User: The target is the DUF985 domain-containing protein from Dimorphilus gyrociliatus.

Target sequence: MKAYNFNIDNELNFLEKAEVNMAGKGMDYWISHLNLKPHPEGGYYTESFRSKDFIPSKCTEGKFDGKRSYLTSIYFLLSDGNFSAFHRLKQDEIWSYHTGSTIFVHIINDDGSYEKHKVGLNIEDGETPQFVIKAGQWFSYHVEEENGFTLVGCVVVPGFEFADFELGKRQDLIAKYPQHKDIITKYTRN

Starting minibinder: DVEKFMKDAQQYMEYMMQAMEESGNNNPELMQQYMEGFKEQMEYQAEGYGGDEEVEKLIEEFFQ

The predicted pose of the binder on its target:
Amino acid sequence: MKAYNFNIDNELNFLEKAEVNMAGKGMDYWISHLNLKPHPEGGYYTESFRSKDFIPSKCTEGKFDGKRSYLTSIYFLLSDGNFSAFHRLKQDEIWSYHTGSTIFVHIINDDGSYEKHKVGLNIEDGETPQFVIKAGQWFSYHVEEENGFTLVGCVVVPGFEFADFELGKRQDLIAKYPQHKDIITKYTRN
Amino acid sequence: DVEKFMKDAQQYMEYMMQAMEESGNNNPELMQQYMEGFKEQMEYQAEGYGGDEEVEKLIEEFFQ
Repeated sequence: MKAYNFNIDNELNFLEKAEVNMAGKGMDYWISHLNLKPHPEGGYYTESFRSKDFIPSKCTEGKFDGKRSYLTSIYFLLSDGNFSAFHRLKQDEIWSYHTGSTIFVHIINDDGSYEKHKVGLNIEDGETPQFVIKAGQWFSYHVEEENGFTLVGCVVVPGFEFADFELGKRQDLIAKYPQHKDIITKYTRN
Repeated sequence: DVEKFMKDAQQYMEYMMQAMEESGNNNPELMQQYMEGFKEQMEYQAEGYGGDEEVEKLIEEFFQ
């Protein structure tokens, strides 16, 4: 006598749903549900929060020309085939991984040293789920996994304003950091 | 102060236009969406500068 009548169709349906949940949501899911807007470099973003309280200019030790909100927060989504060109901000920027592929961050410091960081959840592969890009660092980033994307939260402190952004110009960066000519050429848009 | 804000916004937008052209993300529908998002950013940042009628008019003229 058989002890149980096992329903294979129900078991396969359960496993299929479990595999979908483990694989996570696709890029279009996040674009739609977070109301992300296209970004000119490729990818998508939205500002999720901007503090309505301000730090007076005189309290910023001369770093900022004018007052700044306490902080700003964005969602940012980048897919393979796109990159953010080398730029720097006057603020620190905290990245928190949310989902998707590994995102790679390239940093050139004022002293000419270079750092390459992986943001994601595979700790054993040297990835970190939270990363700080410090004020004044030149940085760029991209996603390498074919058909992959990465969603991160980015908090900028004090809050971001257009005046705080500086685009890296290819010729200027190469003149200052000639030892990094290849990576600068690859991740600038001159 | 308002004049500097508008100058800084224009410089940022000029980079973004270059990025769209060089990346190939420049079809008219994407361009319109980028400009709508940029206008929202300007409006949010401009609230910190006292959002008077002149600032609102300058932002509207910027996008004509």

Reply: All structures and binding effects discussed here are computed predictions, not measurements.

User: How would you characterise the impact of the binder mutations Ser23Asn/Gly48Ala/Glu56Gln on the bound state?

Reply: It is predicted to be stabilised, and this variant becomes the incumbent. In helix 1, Ser23 hydrogen-bonds to the backbone of target Pro40, while the longer Asn23 also reaches that of Glu41. In helix 2, Ala48 trades glycine's backbone hydrogen bond to target Lys67 for contact with Phe54. Position 56 stays off the interface. Either new contact could explain the gain.

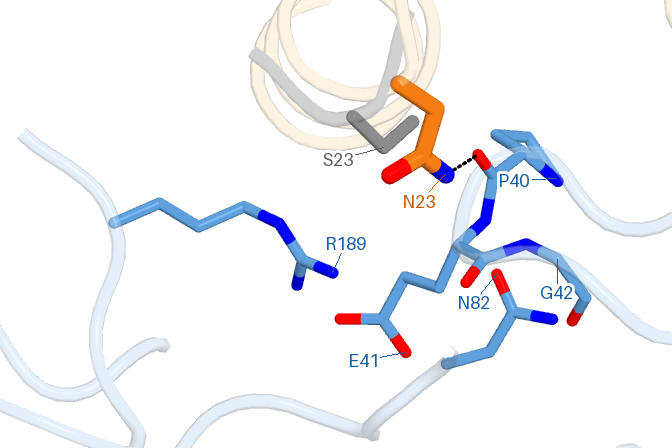
Ser23Asn near target Pro40 and Glu41, with the old side chain gray, the new one orange and target residues blue. Only one of the repeated predictions is pictured each time, with dashes for its possible hydrogen bonds; the text goes by what most predictions agree on, which may be fewer bonds.

User: Is the Ala19Val/Glu22Gln/Gln41Glu variant predicted to be the better binder?

Reply: No, predicted far worse. Neutral Gln22 still touches target Arg189 but loses the salt bridge. Val19 adds contact with target Pro40, and binder residue 41 stays against target Phe162, now carrying a charge. Either charge change could be costly.

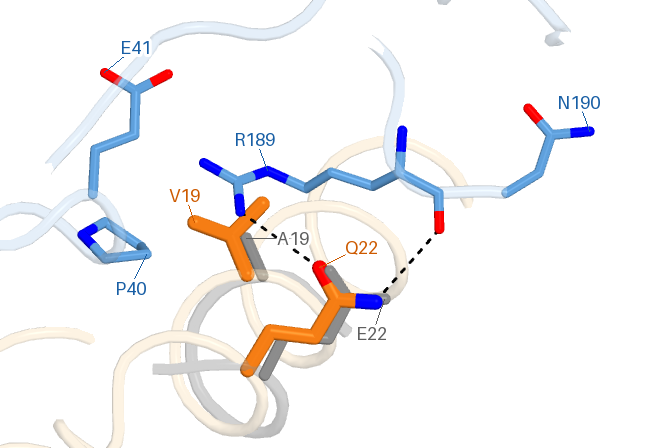
Ala19Val/Glu22Gln beside target Pro40, Glu41 and Arg189.

User: Does Gln18Met/Met20Arg/Gly37Leu weaken the interaction?

Reply: Yes, it is predicted to. Met18 cannot keep glutamine's hydrogen bond to the backbone of target Asn190. Arg20 gains a backbone hydrogen bond with target Pro40, and Leu37 meets target Lys37 and Tyr45. However, binder Phe5 and Gln41 leave target Phe162, and binder Glu40 loses its salt bridge to Lys37. The losses apparently outweigh the gains.

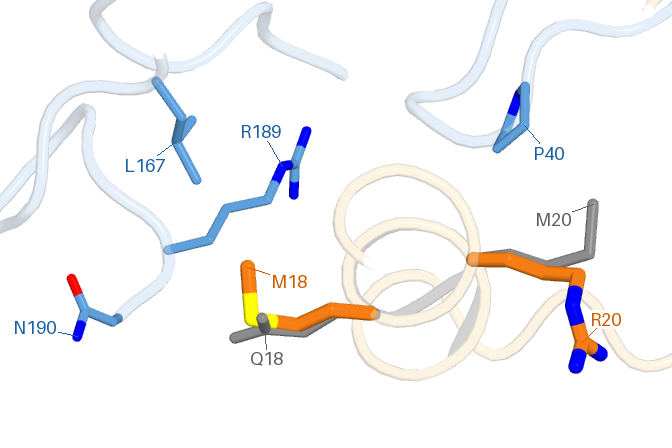
Gln18Met/Met20Arg with target Pro40, Arg189 and Asn190.

User: What does Lys4Leu/Met20Tyr/Gln45Leu do to the bound state?

Reply: The prediction is a large destabilisation. Leu45 still touches target Phe162 but gives up glutamine's hydrogen bond to its backbone and the contact with Glu161. Tyr20 only grazes target Pro40, where methionine sat snugly. Position 4 is marginal before and after, so the other mutations are likelier causes.

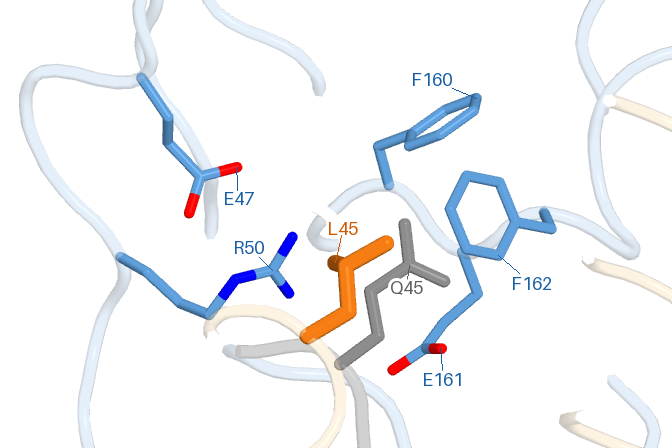
Gln45Leu beside target Glu161 and Phe162.

User: Would Lys39Arg/Tyr44Lys make a better binder?

Reply: Yes, predicted better, and it becomes the incumbent. In helix 2, Tyr44 hardly reaches target Glu47 and Arg50, whereas Lys44 lies against Glu47 and hydrogen-bonds to its backbone. A flexible, positive side chain plausibly suits this acidic neighbour. Position 39 makes no lasting contact, which points to Lys44 without isolating it. Binder Tyr15 also gains contact with target Glu166.

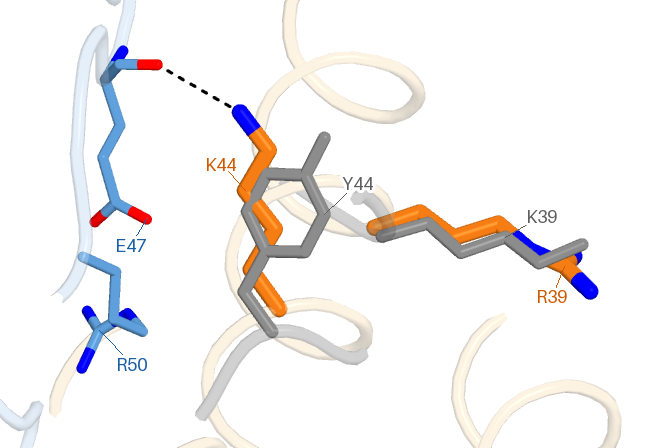
Tyr44Lys/Lys39Arg with target Glu47 and Arg50.

User: Does Glu22Gln/Asn26Asp/Glu47Ala loosen the interaction?

Reply: Yes, substantially, in the prediction. Gln22 replaces the salt bridge to target Arg189 with a hydrogen bond to its backbone, and binder Gln18 loses its hold on that arginine. Binder positions 26 and 47 stay clear of the target. The lost charge pairing is the most visible suspect.

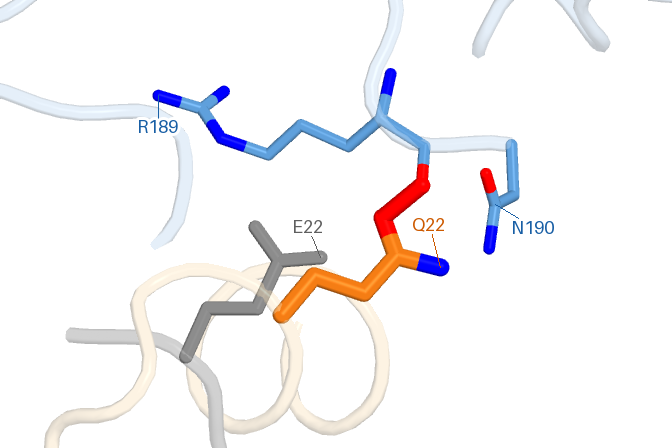
Glu22Gln near target Arg189 and Asn190, with the old binder laid onto the new pose.

User: How does Gln18Asp/Met20Leu/Gln45His affect the bound state?

Reply: It is predicted to be strongly destabilised. The shorter Asp18 no longer reaches target Arg189, while Leu20 stays on Pro40. His45 hydrogen-bonds to target Arg50 and Glu161 but drops the bond to the Phe162 backbone. Binder Tyr34 also leaves target Pro38 and His39, so the new bonds seem poor compensation.

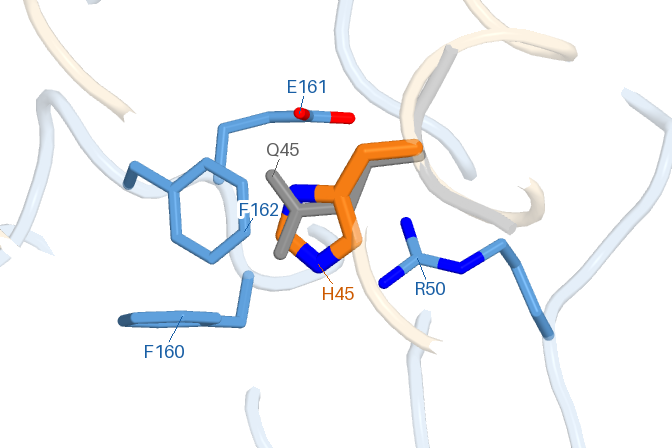
His45 from Gln45His among target Arg50, Glu161 and Phe162.

User: Is Ala9Ile/Gln33Thr/Tyr34Gln expected to bind better?

Reply: No, predicted far worse, and the binder cannot be placed reliably, so its new contacts are unknown. In the incumbent, Ala9 touches target Phe162, Gln33 touches Pro38, and Tyr34 covers Pro38, His39 and Pro40. Removing that aromatic cover or crowding Phe162 with isoleucine could each disrupt the fit.

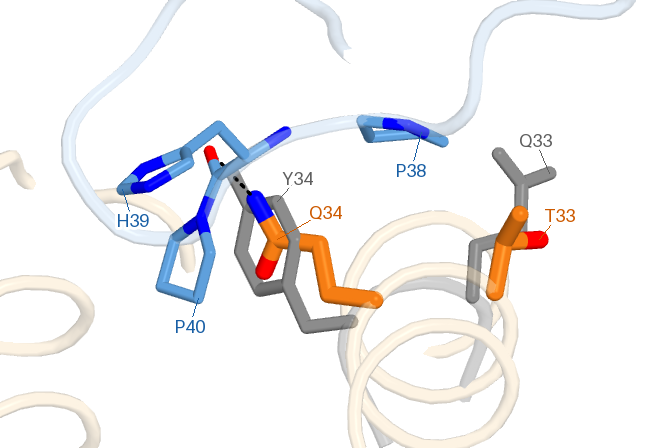
Tyr34Gln/Gln33Thr with target Pro38, His39 and Pro40.

User: Does Asn25Leu/Glu47Ala weaken binding?

Reply: Yes, it is predicted to weaken greatly. Neither binder position has a lasting target contact before or after, so local contacts do not explain this. Elsewhere, binder Met16 loses target His39 and Gln18 loses Arg189. Asn25 sits in a loop, so a shift in the helices is conceivable.

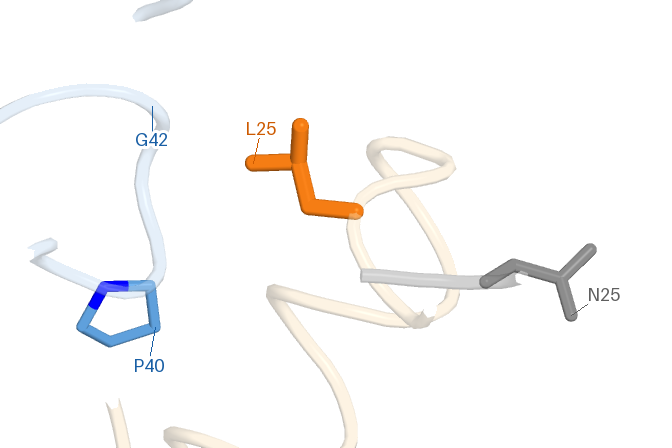
Asn25Leu near target Pro40 and Gly42, with the old binder laid onto the new pose.

User: What is the impact of Tyr15Lys/Phe38Met on the bound state?

Reply: Marked destabilisation is predicted. The ring of binder Tyr15 lies across target Phe165, Glu166 and Leu167, whereas Lys15 just brushes Leu167. Met38 reaches target Phe162, where Phe38 only skimmed Tyr45. A slender, charged chain probably cannot replace the ring on this largely hydrophobic patch.

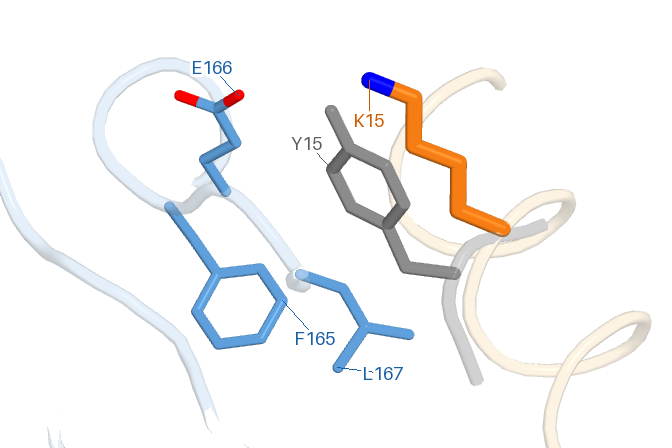
Tyr15Lys against target Phe165, Glu166 and Leu167.

User: Is Met16Asn/Ala48Asn predicted to improve on the incumbent?

Reply: No, predicted much worse. Met16 spans target His39, Pro40, Glu41 and Phe165, but the short, polar Asn16 keeps only Pro40. Asn48 retains target Phe54 and adds hydrogen bonds to Lys67 and Glu161. The likeliest reading is that these cannot repay the loss of methionine's packing.

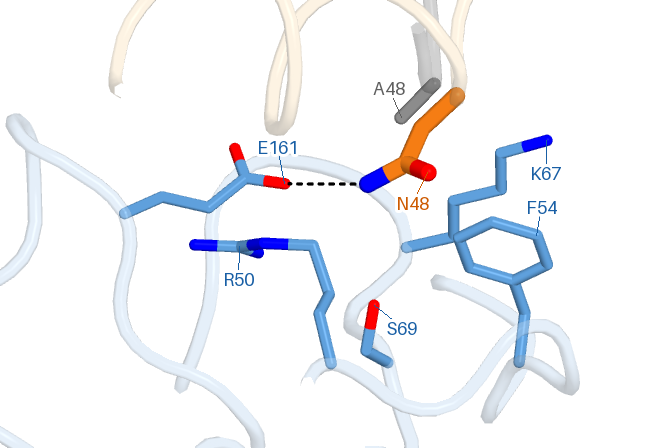
Ala48Asn with target Phe54, Lys67 and Glu161.

User: Does Ala19Val/Asn25Leu/Gln41Glu weaken the interaction?

Reply: Yes, a weaker interaction is predicted. Val19 touches the same target residues as alanine, and Leu25 only skirts His39, Pro40 and Gly42. Binder Glu41 keeps the hydrogen bond to target Tyr45 but brings negative charge close to target Glu47, suggesting repulsion. Binder Gln18 again loses Arg189.

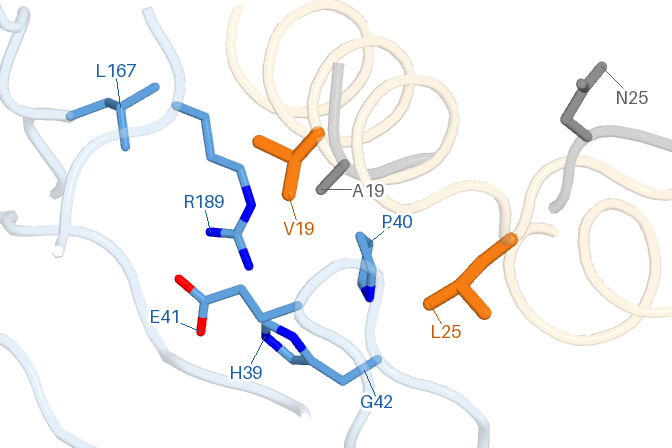
Ala19Val/Asn25Leu near target His39, Pro40, Glu41 and Arg189.

User: How does the bound state respond to Ala19Val/Glu22Gln/Asn25Leu?

Reply: It is predicted to be destabilised. Val19 finds no new partner and Leu25 remains peripheral. Gln22 loses the salt bridge to target Arg189, and binder Gln18 lets go too, although Asn23 gains a hydrogen bond there. Every step containing Glu22Gln has fared worse, but always alongside other mutations.

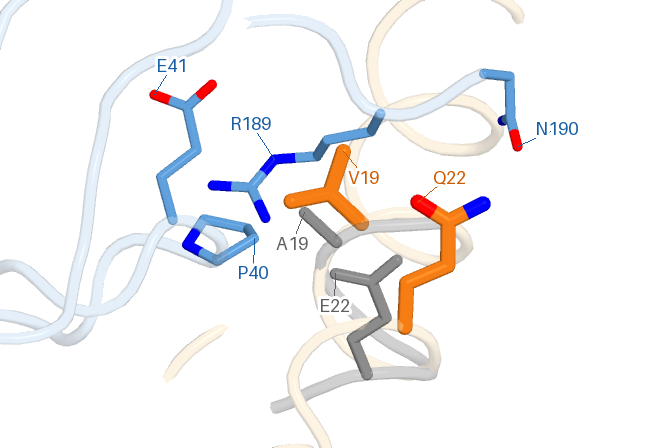
Ala19Val/Glu22Gln with target Pro40, Glu41 and Arg189.

User: Would Phe38Tyr/Lys44Leu/Gln45Arg be the better binder?

Reply: No, predicted far worse. Position 38 stays marginal, and Leu44 loses lysine's hydrogen bond to the backbone of target Glu47. Arg45 forms a salt bridge with target Glu161 but approaches the like-charged Arg50 and abandons Phe162. Leucine, histidine and arginine at position 45 all forfeit the Phe162 backbone bond, which may be their shared problem.

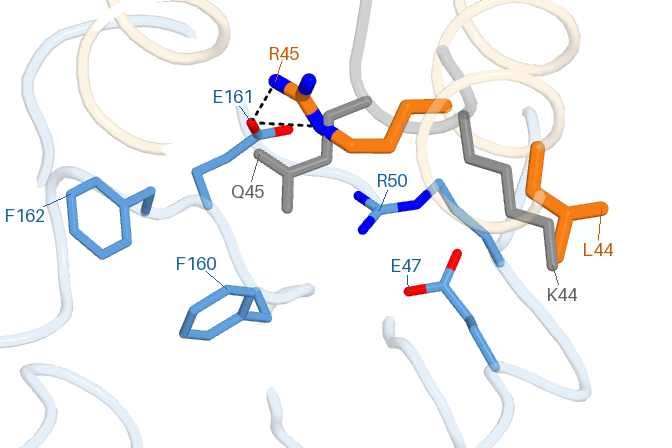
Gln45Arg/Lys44Leu among target Glu47, Arg50, Glu161 and Phe162.

User: Does Lys4Gln/Gln41Met weaken the interaction?

Reply: No, predicted binding is essentially unaffected, and the incumbent stays. Gln4 loses the salt bridge to target Asp65. Met41 gives up the hydrogen bond to target Tyr45 but still nestles against Tyr45 and Phe162. Both polar links appear dispensable, unless the mutations offset each other.

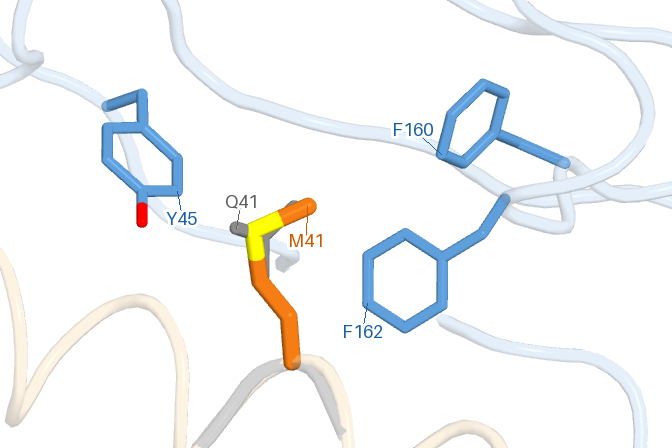
Gln41Met beside target Tyr45 and Phe162.

User: Which design is best overall, and what does this target want?

Reply: The best carries Ser23Asn/Lys39Arg/Tyr44Lys/Gly48Ala/Glu56Gln. It is predicted to bind far better than the start, with a confidently modelled interface.

Final sequence: DVEKFMKDAQQYMEYMMQAMEENGNNNPELMQQYMEGFREQMEKQAEAYGGDEEVQKLIEEFFQ

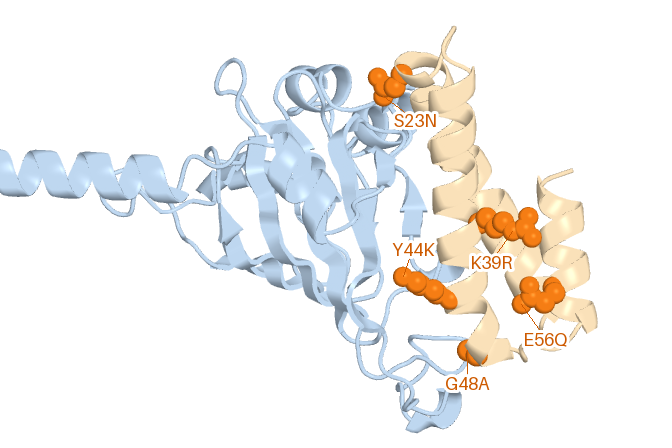
The final complex, with the target pale blue, the binder pale orange and side chains that differ from the start as orange spheres.

Since mutations came in groups, individual preferences are inferences. The predictions favor a hydrophobic centre, with binder Phe5, Ala9, Tyr12 and Met42 around target Phe162. They also favor an aromatic ring at 15 over target Phe165 and Leu167, a long nonpolar chain at 16 between His39 and Phe165, and an aromatic ring at 34 across Pro38 to Pro40.

Around that centre, they favor polar side chains that reach the target's backbone: binder Gln18 to Arg189, Asn23 to Pro40, Lys44 to Glu47 and Gln45 to Phe162. An acid at 22 suits target Arg189, and alanine at 48 suits Phe54. Positions 4 and 41 seem more tolerant.

The predictions argue against shrinking the large side chains at 15, 16 and 34, replacing Gln45, or putting like charges together, as with an acid at 41 near target Glu47. Valine at 19 and leucine at 25 appear only in poorer variants, and extra contacts are no bargain when established ones are lost.